The target was GTP cyclohydrolase I from Pseudomonadota.

Target sequence: MIVLRDIAFISHCEHHILPVVGKAHVAYLPAKRVVGISKLARVVESFAKRLQIQERMTAQIANAIENALQPRGIAVVIEAEHQCMTTRGVMKPGVSMVTSRMLGAFRDDAKTRLEFESIIGKRPATRI

Starting nanobody, numbered sequentially along the chain: QVQLVESGGGLVQTGDSLRLSCAASGRTFDINIMGWFRQAPGKERELVAAIGRIIGTPYYADFAKGRFTISRDNAKNMLYLRMSSLKPEDTAVYYCAARLPGRGVGKAEDYEYWGQGTQVTVSS

Here is the predicted structure of the unmutated complex.
Amino acid sequence: MIVLRDIAFISHCEHHILPVVGKAHVAYLPAKRVVGISKLARVVESFAKRLQIQERMTAQIANAIENALQPRGIAVVIEAEHQCMTTRGVMKPGVSMVTSRMLGAFRDDAKTRLEFESIIGKRPATRI
Amino acid sequence: QVQLVESGGGLVQTGDSLRLSCAASGRTFDINIMGWFRQAPGKERELVAAIGRIIGTPYYADFAKGRFTISRDNAKNMLYLRMSSLKPEDTAVYYCAARLPGRGVGKAEDYEYWGQGTQVTVSS
């Protein structure tokens, strides 16, 4: 599986037009085609550069990769902080919303999903 | 360092249910995957179930599907295994295991931290 994790983005909530700041994690199982990692990051950024609902953004990214690469499977996870949750009512800095979209082998095989989740998890700082 | 302590094992009858717990302590916020393994006498440790932290994807060995439920409570650093419809073949020492992020999730070699185990015995 090919994984690009921690893709930073800034978007805006469709309902409140307030910032949504987050990270996307994108994985696919190649079949016939592979793509450069910069193109995966550009797909995420292109959908972030509009008014969004986080669940829709997650699905749009997964579908775009599906259409472009026709892979054996796709996983997209978005973790984002919504400014309307931090500034308007709840005032809870650090609260984030997690959404995911799993297609093909990621949808059908729990082991594949769990392996992806293992890769995108936080790591201790690597000492160089 | 992470310490894992299992509890909830015991002697039960065929068809009973049992809930195992695992308390994690130490540097637990970096733990990504937790799982349950079991070892029957004369056999190798085998995966029962594993679960992720971020999405919480459960994964089950074939013998566990439909009878066992893995869950975790990240706020309390607890891992659980609810076992139902228990059979004599489920008799084993059950181990809690944990790992940092990496590849591989199904083999004992994939896990860095282990508990001491809790005995589960299912009588006829």

The structures and binding changes described here were all predicted by a computational model, and none was observed in an experiment.

## Variant 1: Thr57 and Tyr59

The first variant put valine in place of Thr57 and phenylalanine in place of Tyr59, both in the nanobody's CDR2 loop. It was predicted to bind far worse than the starting design, which remained the parent sequence.

Thr57 had rested against the target's Arg113 and hydrogen-bonded to Glu117 through both backbone and side chain, while Tyr59 lay on Ala110 and Lys111. Each mutation removed a hydroxyl group, perhaps leaving the loop too nonpolar for these charged surroundings, but no reliable structure of the complex emerged.

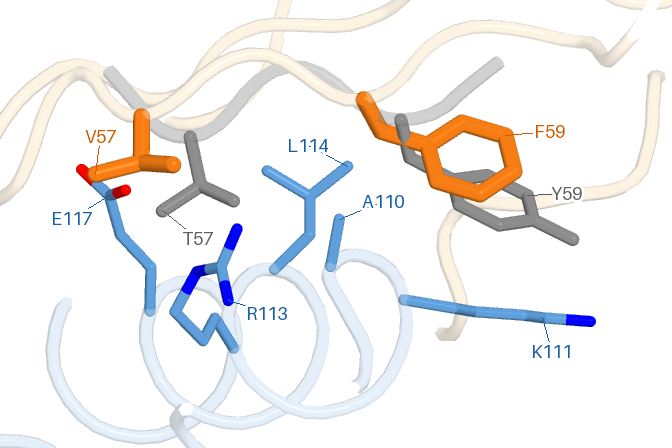
Valine in place of Thr57 and phenylalanine in place of Tyr59, with old side chains gray, new ones orange, and target residues including Ala110, Arg113 and Glu117 blue. Throughout, dashed lines are the polar contacts of just the one model drawn; the text follows the consensus of the predictions, so the two can differ.

## Variant 2: Tyr59 and Gly102

Valine in place of Tyr59, with arginine in place of Gly102 in CDR3, was expected to reduce affinity, and neither was kept.

Gly102 had hydrogen-bonded through its backbone to the target's Ser118, a close approach that may leave little room for arginine. Valine also offered less reach than tyrosine toward the target's Ala110 and Lys111. The variant could not be placed with confidence, so either mutation might have been responsible.

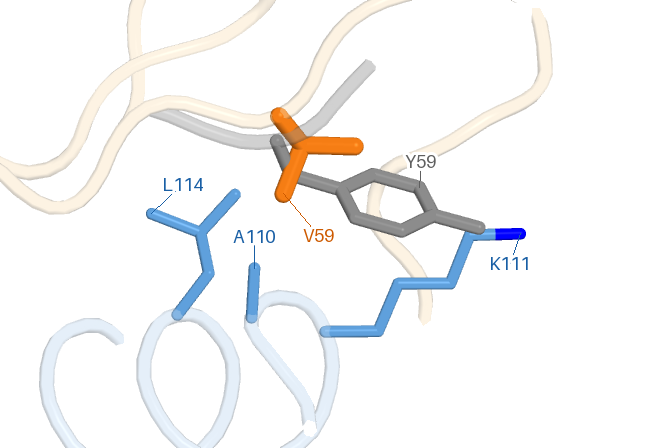
Valine in place of Tyr59, beside the target's Ala110, Lys111 and Leu114.

## Variant 3: Asn32 and Gly56

With tyrosine in place of Asn32 in CDR1 and lysine in place of Gly56 in CDR2, the nanobody was expected to be a much weaker binder. The parent sequence stood.

Asn32 had formed hydrogen bonds to the target's backbone at Glu117 and Ser118, and the backbone of Gly56 had bonded to Glu117. A bulky ring may not have fitted where the small amide sat, although the binding geometry was too uncertain to check.

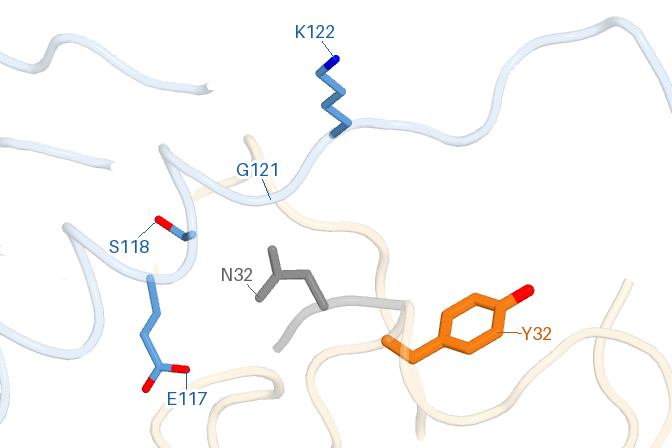
Tyrosine in place of Asn32, near the target's Glu117, Ser118, Gly121 and Lys122.

## Variant 4: Gly52 and Gly56

Aspartate in place of both Gly52 and Gly56 in CDR2 was predicted to impair binding severely, and the pair was dropped.

Gly52 had only grazed the target's Leu114 and Glu117, while Gly56 belonged to the stretch of backbone holding Glu117. No trustworthy complex resulted. One possibility is that a side chain at position 52 crowded that glutamate, with the matching negative charge adding repulsion.

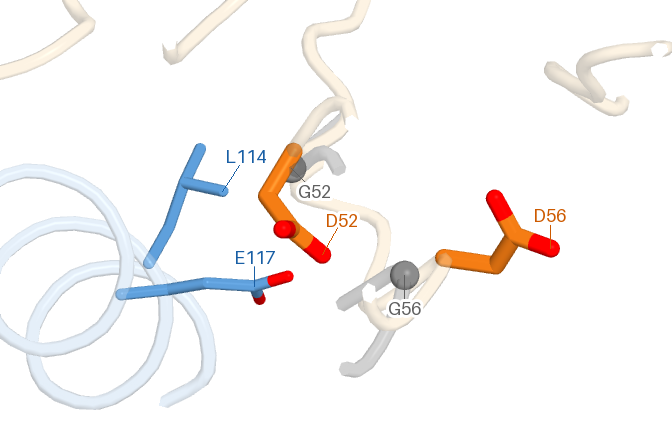
Aspartate in place of Gly52 and Gly56, laid onto the parent's pose beside the target's Leu114 and Glu117.

## Variant 5: Ile33 and Ile54

Valine in place of Ile33 in CDR1 and leucine in place of Ile54 in CDR2 were predicted to improve binding. This variant became the parent sequence.

Val33 kept isoleucine's contacts with the target's Leu114 and Ser118 despite being a carbon smaller. Position 54 shifted from the target's Ile120 to Val98, on a strand, and lacked its backbone hydrogen bond to Glu117 in this structure. Leucine branches farther from the backbone, which may have suited that hydrophobic surface, but neither mutation was tried alone.

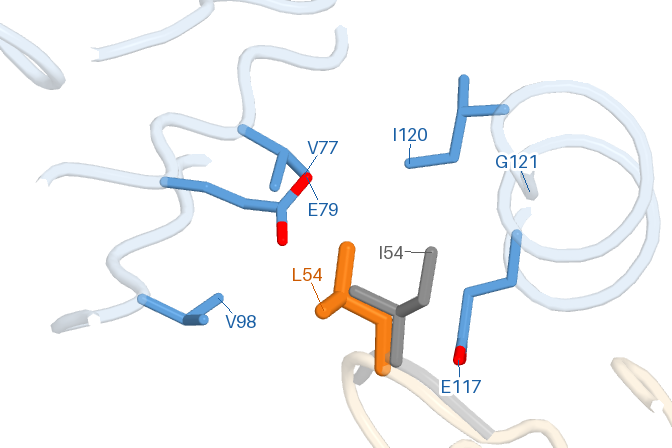
Leucine in place of Ile54, among target residues including Val98, Glu117 and Ile120.

## Variant 6: Asn32 and Ile55

Next came histidine in place of Asn32 and leucine in place of Ile55 in CDR2. The variant was predicted to bind much worse than the new parent sequence and was set aside.

Asn32 had nestled against the target's Ser118 and bonded to the backbone there and at Glu117. Ile55 had touched Val77 and Glu117, also giving the latter a backbone hydrogen bond. With no dependable structure, the cause stayed open, though a ring at position 32 had again accompanied a large predicted loss.

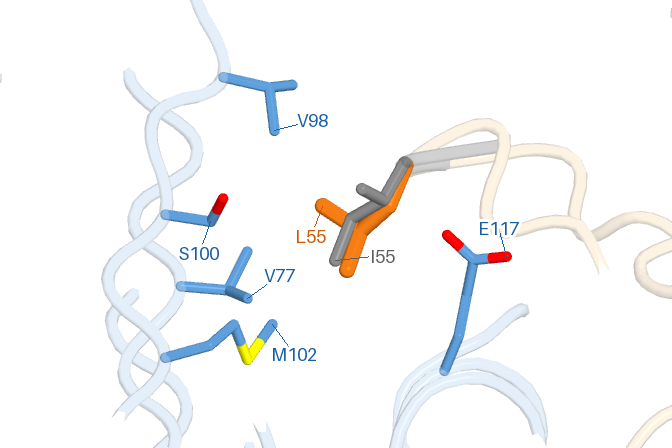
Leucine in place of Ile55, with target residues including Val77, Met102 and Glu117.

## Variant 7: Gly52 and Tyr59

Histidine in place of Gly52 and glutamine in place of Tyr59 were expected to reduce affinity sharply, so the parent sequence was retained.

Glutamine replaced the ring lying on the target's Ala110 and Lys111 with a flexible polar chain. Histidine added bulk where Gly52 had skimmed Leu114 and Glu117. Crowding at position 52 would fit both this result and the aspartate one, but the nanobody's placement was uncertain.

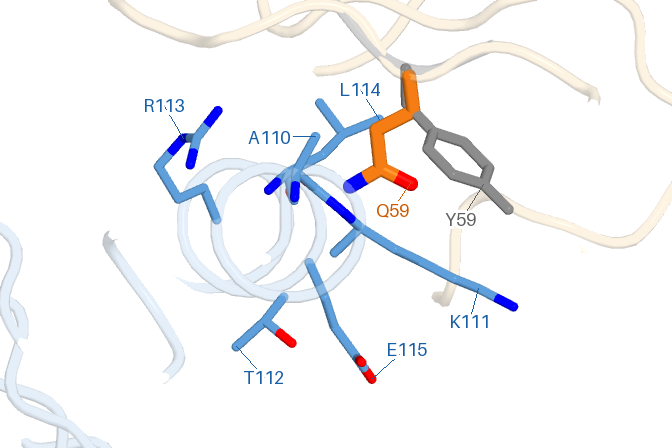
Glutamine in place of Tyr59, laid onto the parent's pose along the target's Ala110 to Glu115.

## Variant 8: Thr57 and Leu100

A variant with glycine in place of Thr57 and alanine in place of Leu100 in CDR3 was expected to be a far weaker binder and was discarded.

In the parent, Thr57 fitted against the target's Ala110, Arg113 and Leu114 and hydrogen-bonded to Glu117. Glycine hardly reached the first three and lost the bonds. Ala100 still met the target's Pro124, so the damage more plausibly arose at position 57. New contacts from Ile55 to the target's Met102 and Phe116 did not compensate.

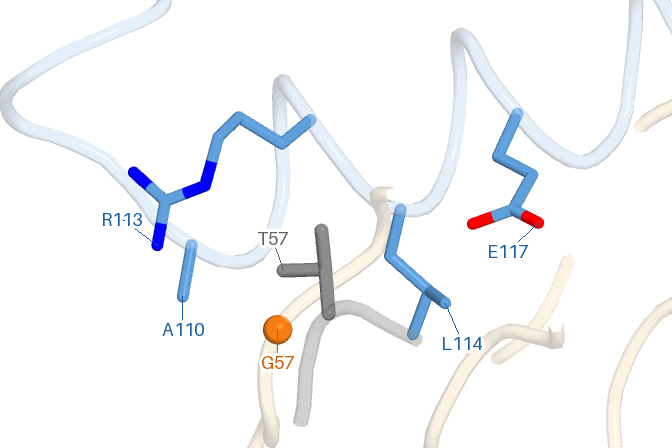
Glycine in place of Thr57, facing the target's Ala110, Arg113, Leu114 and Glu117.

## Variant 9: Tyr59 and Gly104

Aspartate in place of Tyr59 was paired with leucine in place of Gly104 in CDR3. Together they were predicted to impair binding greatly and were not carried forward.

A short, charged aspartate was probably a poor substitute for the ring against the target's Ala110 and Lys111. Gly104 had made a backbone hydrogen bond to Glu115, and leucine may have disturbed the loop shape that allowed it. There was no convincing bound structure to separate these explanations.

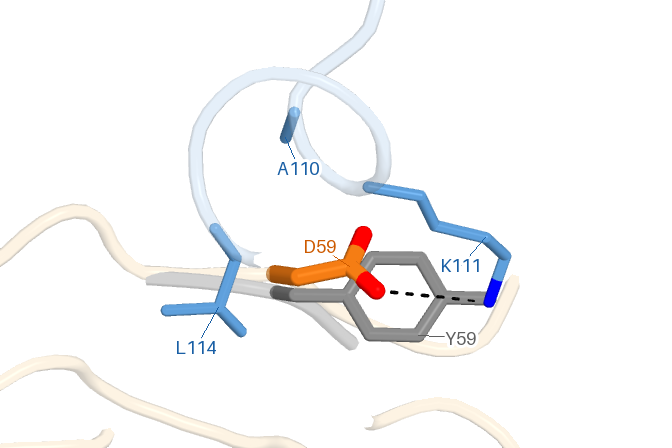
Aspartate in place of Tyr59, next to the target's Ala110, Lys111 and Leu114.

## Variant 10: Thr57 and Tyr59

With arginine in place of Thr57 and methionine in place of Tyr59, predicted binding was essentially unchanged. The parent sequence stayed as it was.

Arg57 lost threonine's hydrogen bonds to the target's Glu117 and lay against Arg113, bringing like charges together. Met59 kept tyrosine's contacts and added Leu114. Elsewhere, Asn32 gained contact with the target's Gly121 and Pro101 lost contact with Lys122. Gains may have offset losses, and threonine's hydroxyl was evidently dispensable in this combination.

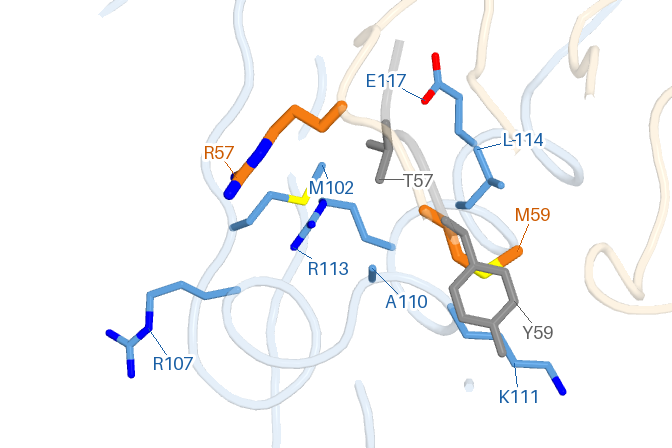
Arginine in place of Thr57 and methionine in place of Tyr59, near target residues including Arg113, Leu114 and Glu117.

## Variant 11: Pro58 and Pro101

Threonine in place of Pro58 in CDR2 and asparagine in place of Pro101 in CDR3 were expected to enhance affinity. Both entered the parent sequence.

Pro101 had leaned on the target's Gly121 and Lys122. Asn101 touched Arg123 and hydrogen-bonded to the backbone of Ser118, Ile119 and Gly121. The target's helix ends there, and helix ends expose carbonyls to which an amide, unlike proline, can donate hydrogen bonds.

Asn32 also moved its bonding from the target's Glu117 and Ser118 to the backbone of Lys122 and met Gly121, while Leu54 reached Ile120. Position 58 only brushed Ala110 before and after, though losing its proline could have helped indirectly.

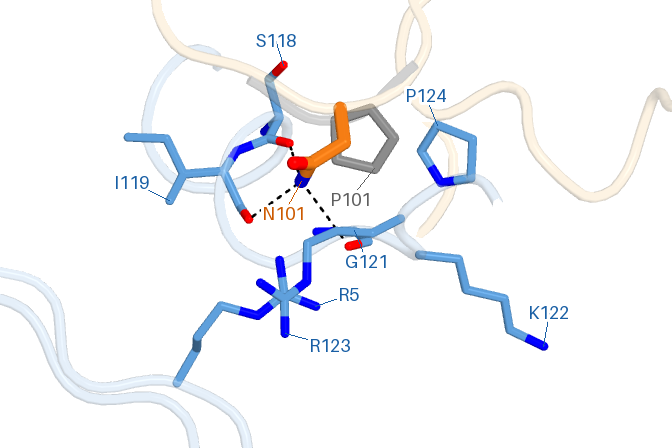
Asparagine in place of Pro101, with target residues including Ser118, Ile119, Gly121 and Arg123.

## Variant 12: Leu54 and Ile55

Valine in place of Leu54 and leucine in place of Ile55 gave a variant predicted to bind worse, which was not adopted.

Leu54 had by now settled against the target's Glu79, Val98 and Ile120, with a backbone hydrogen bond to Glu117. The shorter valine kept only that bond. Leu55 preserved isoleucine's contacts and Thr57 gained one with the target's Ala110, making lost reach at position 54 the likelier cause.

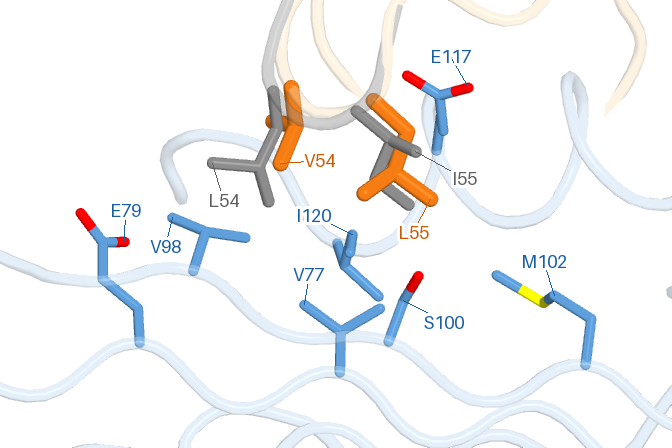
Valine in place of Leu54 and leucine in place of Ile55, opposite target residues including Val77, Glu79, Val98 and Ile120.

## Variant 13: Asp30 and Arg99

Carrying phenylalanine in place of Asp30 in CDR1 and lysine in place of Arg99 in CDR3, the nanobody was expected to be a stronger binder. It took over as the parent sequence.

Asp30 had scarcely reached the target's Lys122, whereas Phe30 lay along Lys122, Arg123 and Pro124. Proline and the long carbon stems of lysine and arginine can all support an aromatic ring, which may explain the gain. Position 99 remained at the fringe of the target's Ser118, and its contribution was not isolated.

CDR3 adjusted as well. Leu100 left the target's Pro124, Gly104 formed a backbone hydrogen bond to Glu115, and Asn101 settled onto Gly121 while giving up its bonds to Ser118 and Ile119.

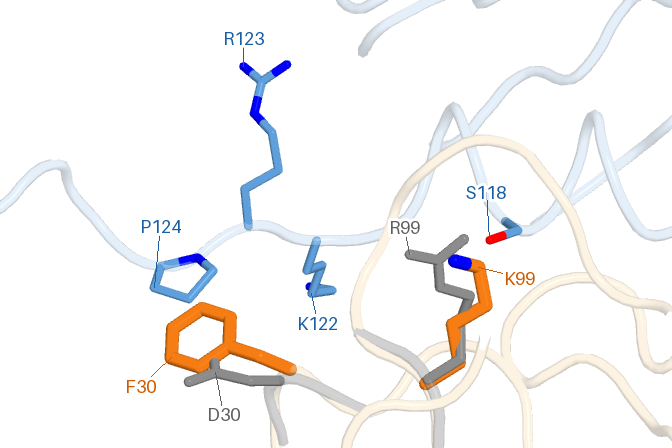
Phenylalanine in place of Asp30 and lysine in place of Arg99, with the target's Ser118, Lys122, Arg123 and Pro124.

## Variant 14: Gly56 and Tyr59

Glutamate in place of Gly56 and isoleucine in place of Tyr59 were predicted to leave affinity about the same, and neither was taken up.

Glu56 kept the backbone hydrogen bond to the target's Glu117, so that interaction did not require glycine. Ile59 covered the target's Ala110, Lys111 and Leu114, as methionine had, while Val105 in CDR3 lost contact with Glu115. This suggested that the earlier losses involving position 56 owed more to the accompanying mutations.

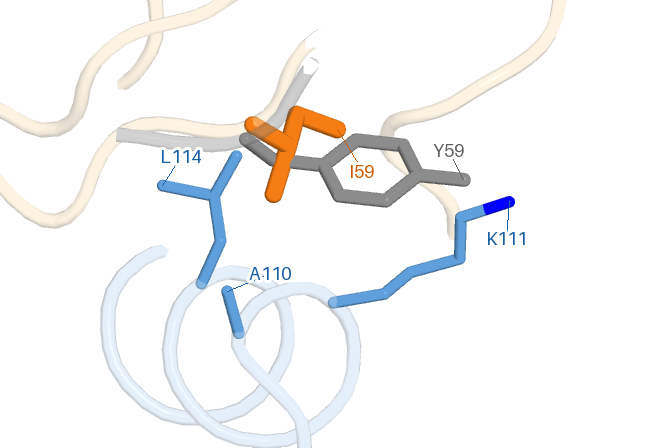
Isoleucine in place of Tyr59, beside the target's Ala110, Lys111 and Leu114.

## Variant 15: Ala50 and Thr57

Tyrosine in place of Ala50 and alanine in place of Thr57, both in CDR2, were predicted to impair binding heavily, leaving the parent sequence unchanged.

Ala50 had sat just within reach of the target's Leu114, where tyrosine may have been too large. Alanine lacked threonine's hydroxyl for Glu117 and offered less surface to Ala110, Arg113 and Leu114. The complex was too poorly defined to apportion the loss.

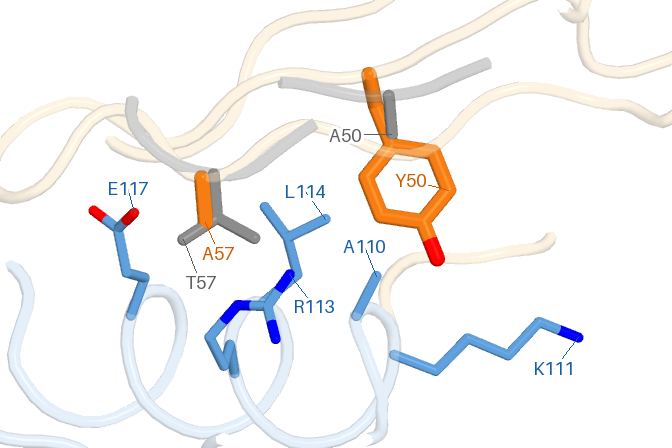
Tyrosine in place of Ala50 and alanine in place of Thr57, near target residues including Arg113, Leu114 and Glu117.

## The resulting design

The best design was variant 13, predicted to bind far better than the starting nanobody, with moderate confidence in its modelled interface. It carried valine in place of Ile33, leucine in place of Ile54, threonine in place of Pro58, asparagine in place of Pro101, phenylalanine in place of Asp30 and lysine in place of Arg99.

Final sequence: QVQLVESGGGLVQTGDSLRLSCAASGRTFFINVMGWFRQAPGKERELVAAIGRLIGTTYYADFAKGRFTISRDNAKNMLYLRMSSLKPEDTAVYYCAAKLNGRGVGKAEDYEYWGQGTQVTVSS

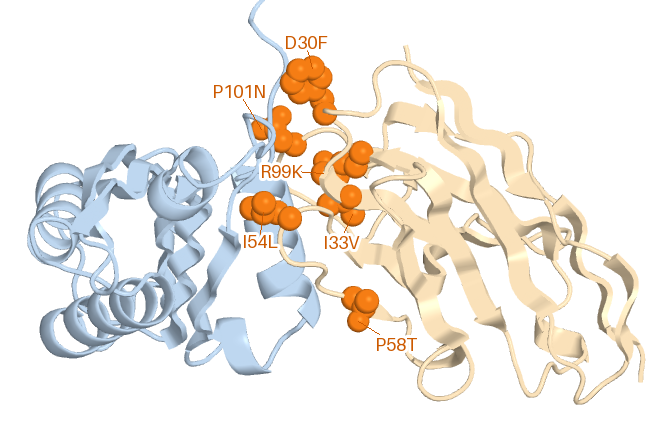
The whole final complex, with the target pale blue, the nanobody pale orange and side chains that differ from the start as orange spheres.

## What this target wants

The predictions favored a binder that held the target's helix through backbone hydrogen bonds, from nanobody positions 53 to 57 to Glu117, from Gly102 to Ser118 and from Gly104 to Glu115. Hydrophobic side chains surrounded these bonds, with Val33 and Val105 on the target's Leu114, Leu54 on Val98 and Ile120, and Ile55 on Val77. For the target's loop from Gly121 to Pro124, the favored design offered an aromatic ring at position 30 and small amides at 32 and 101.

Threonine suited position 57, though arginine was tolerated alongside Met59. Position 59 accepted sizeable, largely hydrophobic side chains (tyrosine, methionine or isoleucine), and position 56 accepted glutamate.

Because mutations always came in pairs, the cautions are inferences. The predictions argued against rings at nanobody position 32, added bulk at 50, 52, 102 or 104, a shorter side chain at 54, glycine or small nonpolar residues at 57, and aspartate or glutamine at 59.